The binder covered a patch of a Staphylococcus helix-turn-helix transcriptional regulator where a loop runs into the start of a helix, next to the target's N-terminal helix. Nothing here was measured: every structure and every effect on binding was predicted.

Target sequence: MEMLDKIFTLLFSDEVKGTEIARLTGISESGIYEVKRGKRNYMNYTLKTAKRLSDCFDILEKENKVNRHSSYDKALKNFYSKTTHMSRK

Starting binder, an 88-residue minibinder: PSRHDREEEARRRRSERYFEGVEPIDRDLEEINRAYDARLPRLPEARAAEVKARNYRLFARLLDAAEDGDYETAVAVVAQLRALVDSM

The binder's first helix lay along target loop residues Asn44 to Thr46 and helix residues Leu47, Lys48 and Lys51. Its second helix also met Leu47 and reached target Met3, Leu4 and Met43.

## Mutant 1: V22Y, A60V, L62Q

When V22Y, A60V and L62Q were introduced, the prediction was far looser binding than for the start, which remained the current lead. Binder Leu62 had rested against target Leu47, whereas polar Gln62 only grazed it. Binder Tyr22 kept Leu47 but lost Lys48, and position 60 hardly reached target Leu4 either way. Poorer packing around Leu47 may have been responsible, though no swap was isolated.

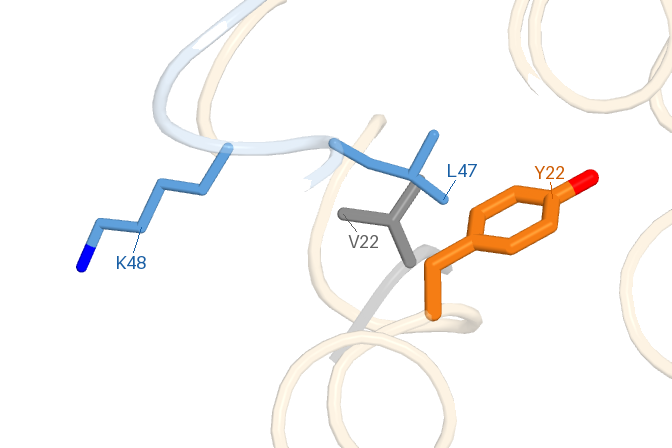
V22Y beside target Leu47 and Lys48, with the old side chain gray, the new one orange and target residues blue. Here and below, any dashes link polar atoms that lie close in one sampled model; a bond that most other predictions lack is treated as absent in the text.

## Mutant 2: D26L

Predicted affinity following D26L turned out far lower. Binder Asp26 had sat against target Thr46 and Leu47 and hydrogen-bonded to the backbone of Leu47 and Lys48. With leucine, no reliable bound arrangement emerged. Backbone NH groups at the start of a helix lack partners within it, so the carboxylate probably capped them, which leucine cannot do.

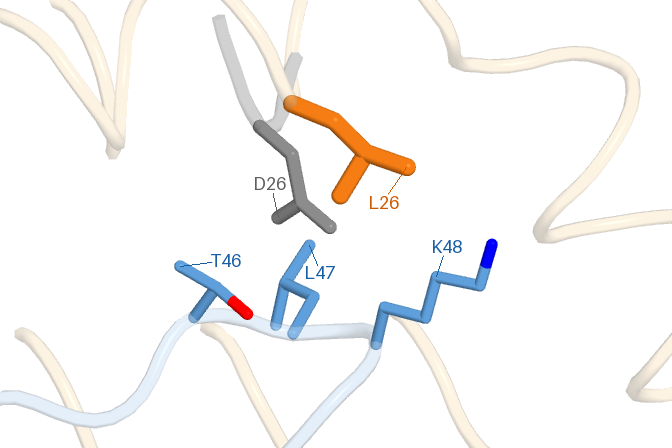
D26L with target Thr46, Leu47 and Lys48.

## Mutant 3: N33Q

Next to the current lead, the N33Q mutant was predicted to bind better, and it took over. Binder Gln33 kept the asparagine's packing on target Asn44, its main-chain hydrogen bond to that residue and its bond to the Tyr45 backbone, but lost the bond to the Asn44 backbone. These contacts did not explain the gain.

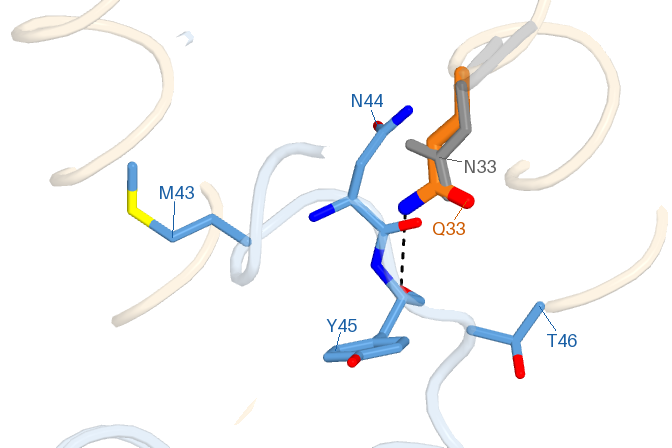
N33Q with target Met43, Asn44, Tyr45 and Thr46.

## Mutant 4: Y18F

With Y18F introduced, modelled binding held about steady, and the swap was not kept. Binder Tyr18 had touched target Leu47 and Lys51 and hydrogen-bonded to the Leu47 backbone. Phenylalanine, lacking the hydroxyl, retained only the Leu47 packing, while binder Phe19 shifted onto Leu47. The hydrogen bond appeared dispensable.

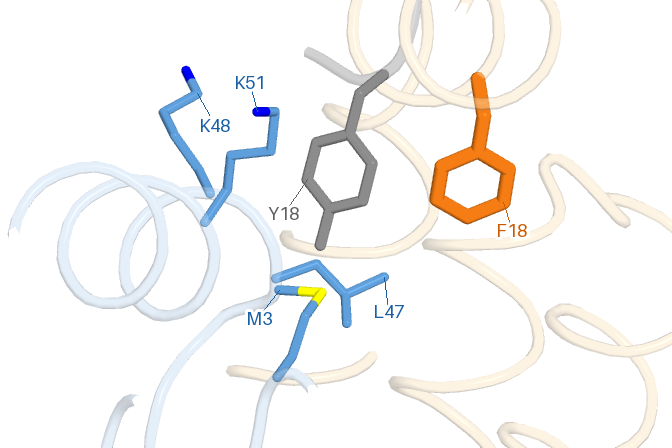
Y18F with target Met3, Leu47, Lys48 and Lys51.

## Mutant 5: L29N

Computed affinity after L29N came out lower. Binder Leu29 had leaned on target Thr46, but the smaller, polar asparagine found no lasting contact. A helical turn away, binder Gln33 lost its hydrogen bonds to target Asn44 and Tyr45, suggesting that the leucine helped seat this stretch against the loop.

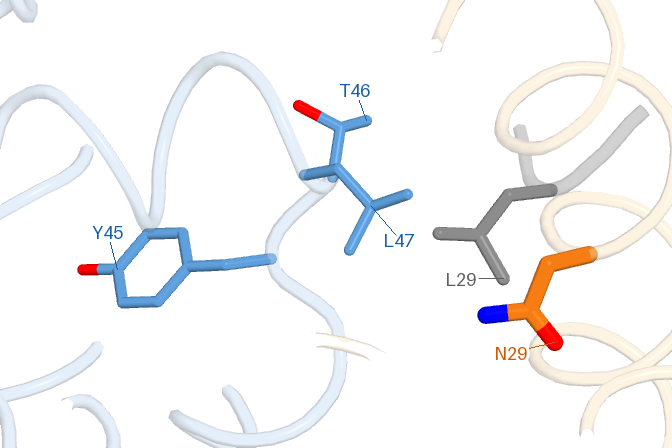
L29N with target Tyr45, Thr46 and Leu47.

## Mutant 6: R11Q, D26G, E67S

Against the current lead, the mutant carrying R11Q, D26G and E67S was predicted to bind far worse, and it could not be placed reliably. Binder Arg11 had made no stable contact, but Glu67 had touched target Met3 and formed a salt bridge with Lys51. Losing the backbone bonds of binder Asp26 was a likely contributor, given D26L.

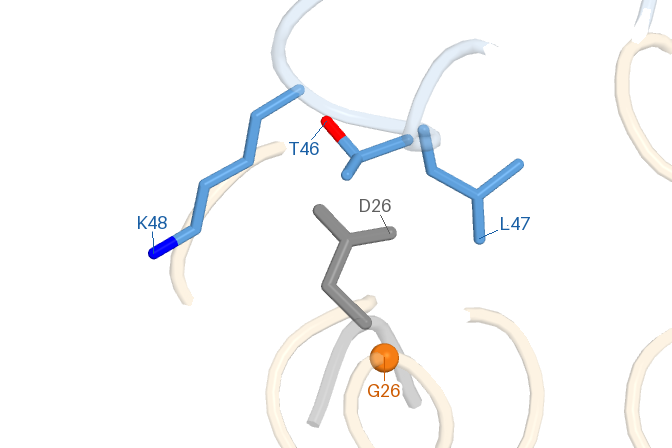
D26G with target Thr46, Leu47 and Lys48.

## Mutant 7: D26H, Q33L, Y56S

Introducing D26H, Q33L and Y56S gave far looser predicted binding and no trustworthy complex. The swaps removed the binder's capping carboxylate, its amide beside target Asn44 and Tyr45, and the ring that had covered target Leu4 and Met43. Their separate costs could not be told apart.

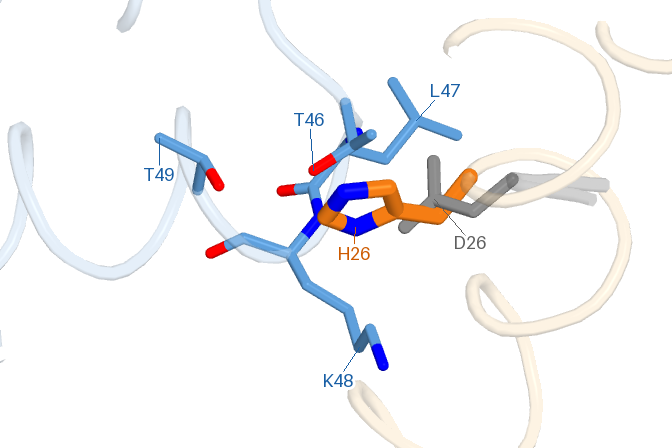
D26H, laid onto the earlier design's pose, with target Thr46 through Thr49.

## Mutant 8: Y18D

Expected affinity following Y18D was about unchanged, so the current lead stayed. Binder Asp18 gave up the tyrosine's contacts with target Leu47 and Lys51 and formed a salt bridge with Arg52. Binder Phe19 moved onto target Met3 and Leu47, while Glu23 lost its salt bridge to target Lys48. Gains and losses may have cancelled.

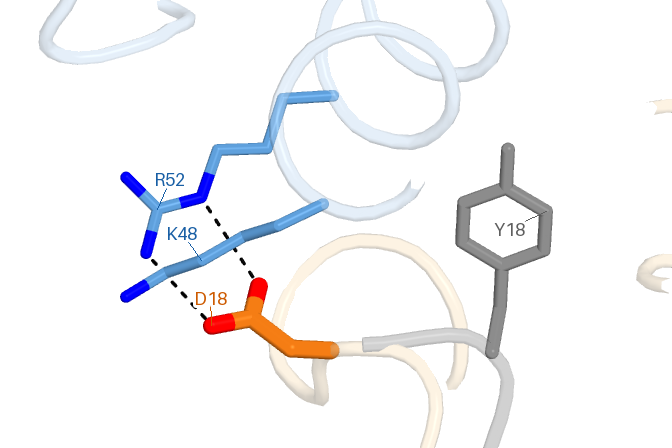
Y18D, with the old binder laid onto the new pose, beside target Lys48 and Arg52.

## Mutant 9: A66I

Compared with the current lead, the A66I mutant bound far worse in the prediction. Binder position 66 touched target Leu47 before and after, but binder Leu29 lost target Thr46, and binder Glu67 lost its salt bridge to Lys51. The branched isoleucine probably needed more room than was available and displaced the surrounding interface.

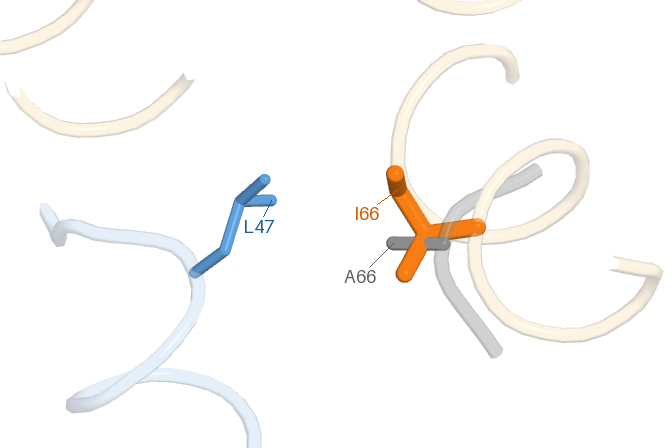
A66I with target Leu47.

## Mutant 10: Y18W, F19Q, E23W

Once Y18W, F19Q and E23W were introduced, computed binding was far looser and the binder's placement became uncertain. Binder Phe19 had lain against target Lys48, Lys51 and Arg52, and binder Glu23 had paired with Lys48. Position 18 had tolerated other swaps, but none as large as tryptophan, so crowding, lost packing and lost charge were all possible causes.

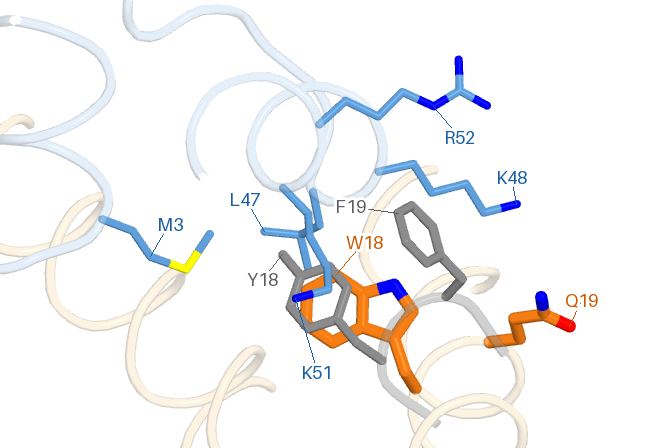
Y18W and F19Q with target Met3, Leu47, Lys48, Lys51 and Arg52.

## Mutant 11: E23Q, L29I, D37E

Modelled affinity after E23Q, L29I and D37E turned out far lower, although each swap was conservative. Binder Gln23 touched target Lys48 without the salt bridge, and Ile29 met target Leu47 instead of Thr46. Binder Glu37 preserved a hydrogen bond to target Asn44, but Gln33 lost its main-chain bond there. Small changes in charge and shape may have added up.

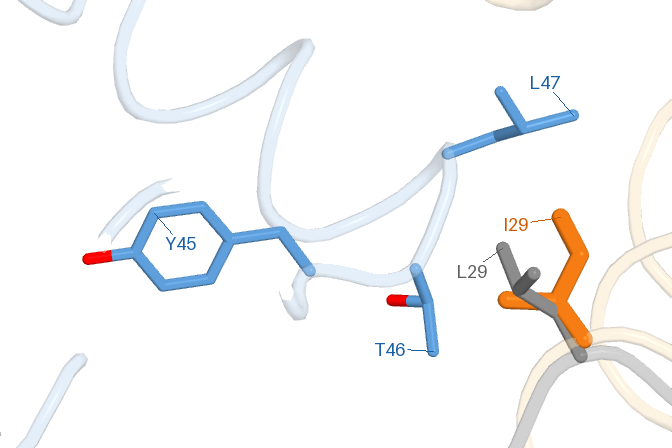
L29I with target Tyr45, Thr46 and Leu47.

## Mutant 12: V22M, E30N, E67V

Beside the current lead, the mutant with V22M, E30N and E67V was expected to bind far worse, and it yielded no dependable pose. Binder Val22 had contacted target Leu47, and binder Glu30 target Thr46. Valine at 67 could not reproduce the salt bridge to target Lys51, one plausible loss among several.

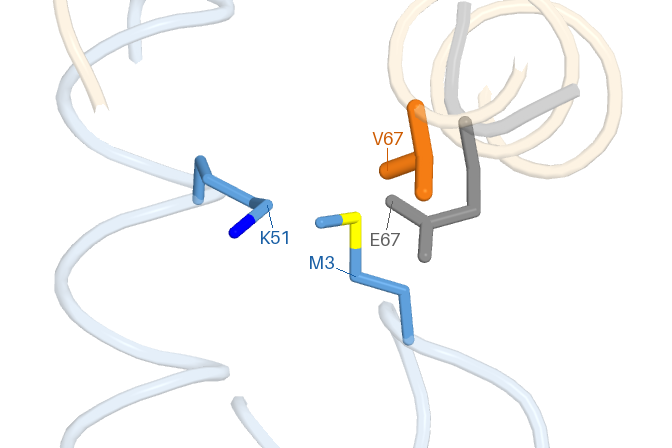
E67V with target Met3 and Lys51.

## Mutant 13: Y18F, D37Q, F59R

When Y18F, D37Q and F59R were introduced, predicted binding was tighter, and all three passed into the current lead. Binder Phe59 had packed against target Leu4, Met43 and Tyr45. Arg59 instead lay along Met43 and Asn44 and hydrogen-bonded to the Tyr45 backbone, as suits a long side chain tipped with donors.

Binder Gln37 lost the hydrogen bond to target Asn44, while binder Asn55 gained one. Binder Phe18 kept only its Leu47 packing, and Phe19 moved onto target Met3 and Leu47. Since Y18F alone had been neutral, the rearrangement at the loop seemed the likelier source of the gain, though no single swap could be credited.

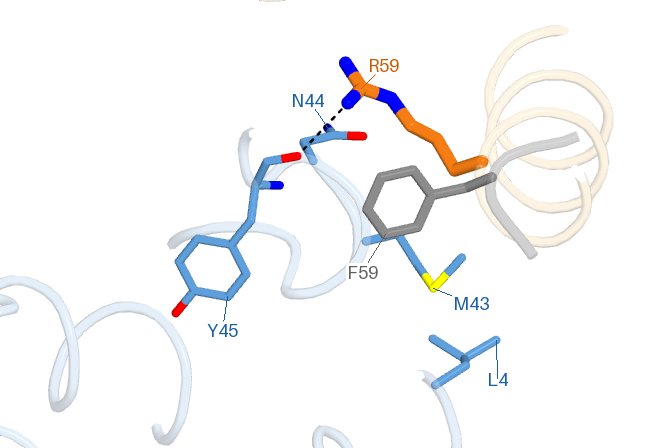
F59R with target Leu4, Met43, Asn44 and Tyr45.

## Mutant 14: R59A, L62Q, E67K

Predicted affinity following R59A, L62Q and E67K proved far lower. Binder Ala59 held on to target Met43 but lost Asn44 and Tyr45, and Gln62 set a polar amide against target Leu47. Binder Lys67 replaced a like-charge approach to target Glu2 with a salt bridge, but gave up Met3. The new charge pair apparently could not offset the losses.

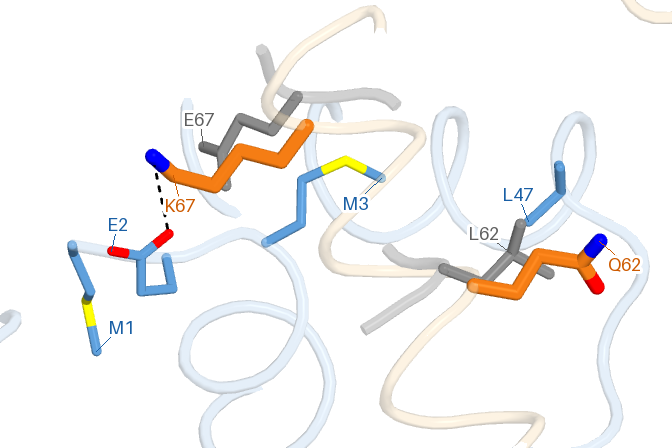
E67K and L62Q with target Met1, Glu2, Met3 and Leu47.

## Mutant 15: D26G, L40Q, K52Y

Relative to the current lead, the mutant combining D26G, L40Q and K52Y was computed to bind far worse, with no credible docking. Binder Leu40 had lacked a persistent contact, and Lys52 had only brushed target Ser87 and Arg88. That left the removal of binder Asp26 as the main suspect.

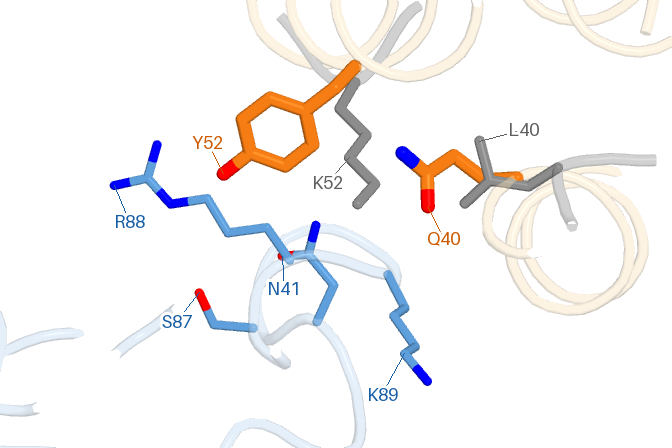
K52Y and L40Q, laid onto the earlier design's pose, with target Asn41, Ser87, Arg88 and Lys89.

## Mutant 16: Q33N

Introducing Q33N gave tighter modelled binding, and the swap was kept. Binder Gln33 had by now only rested on target Asn44, whereas the shorter asparagine also hydrogen-bonded to its backbone. Binder Lys52 engaged target Arg88 and Lys89, although Glu30 lost target Thr46 and Arg59 lost its bond to target Tyr45. Because the opposite swap had helped earlier, the preferred amide length probably depended on neighbouring residues.

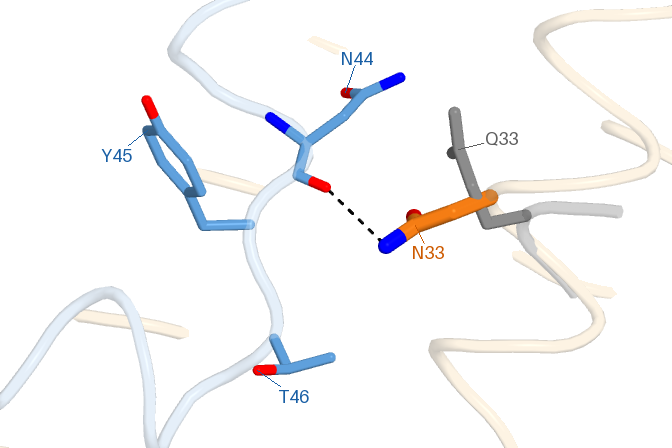
Q33N with target Asn44, Tyr45 and Thr46.

## The best design and what the target favored

Mutant 16 was the best overall and was predicted, with a confident interface, to bind far better than the start. It differed from the start by Y18F, D37Q and F59R.

Final sequence: PSRHDREEEARRRRSERFFEGVEPIDRDLEEINRAYQARLPRLPEARAAEVKARNYRLRARLLDAAEDGDYETAVAVVAQLRALVDSM

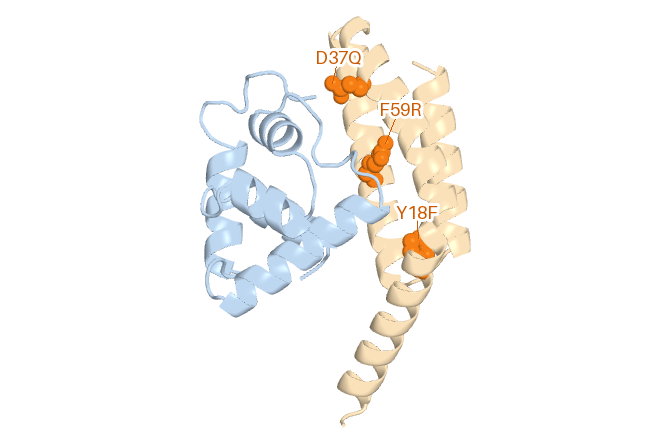
The whole final complex, with the target pale blue, the binder pale orange and side chains that differ from the start as orange spheres.

The predictions most consistently favored aspartate at binder position 26, bonded to the backbone of target Leu47 and Lys48. Around Leu47 they favored a nonpolar cover of binder Phe19, Val22, Leu29 and Leu62, with a small alanine at 66. Position 18 was permissive, accepting tyrosine, phenylalanine or aspartate.

Along the target loop, the best modelled arrangement used an amide at binder position 33, Asn55 and Arg59 around target Asn44, and the rings of Tyr36 and Tyr56 against target Asn44 and Met43. Binder Glu67 held target Met3; every mutant replacing it fared far worse, though each carried other swaps too. The predictions argued against replacing Asp26, adding bulk at 66, or putting a polar side chain at 29 and, less certainly, at 62.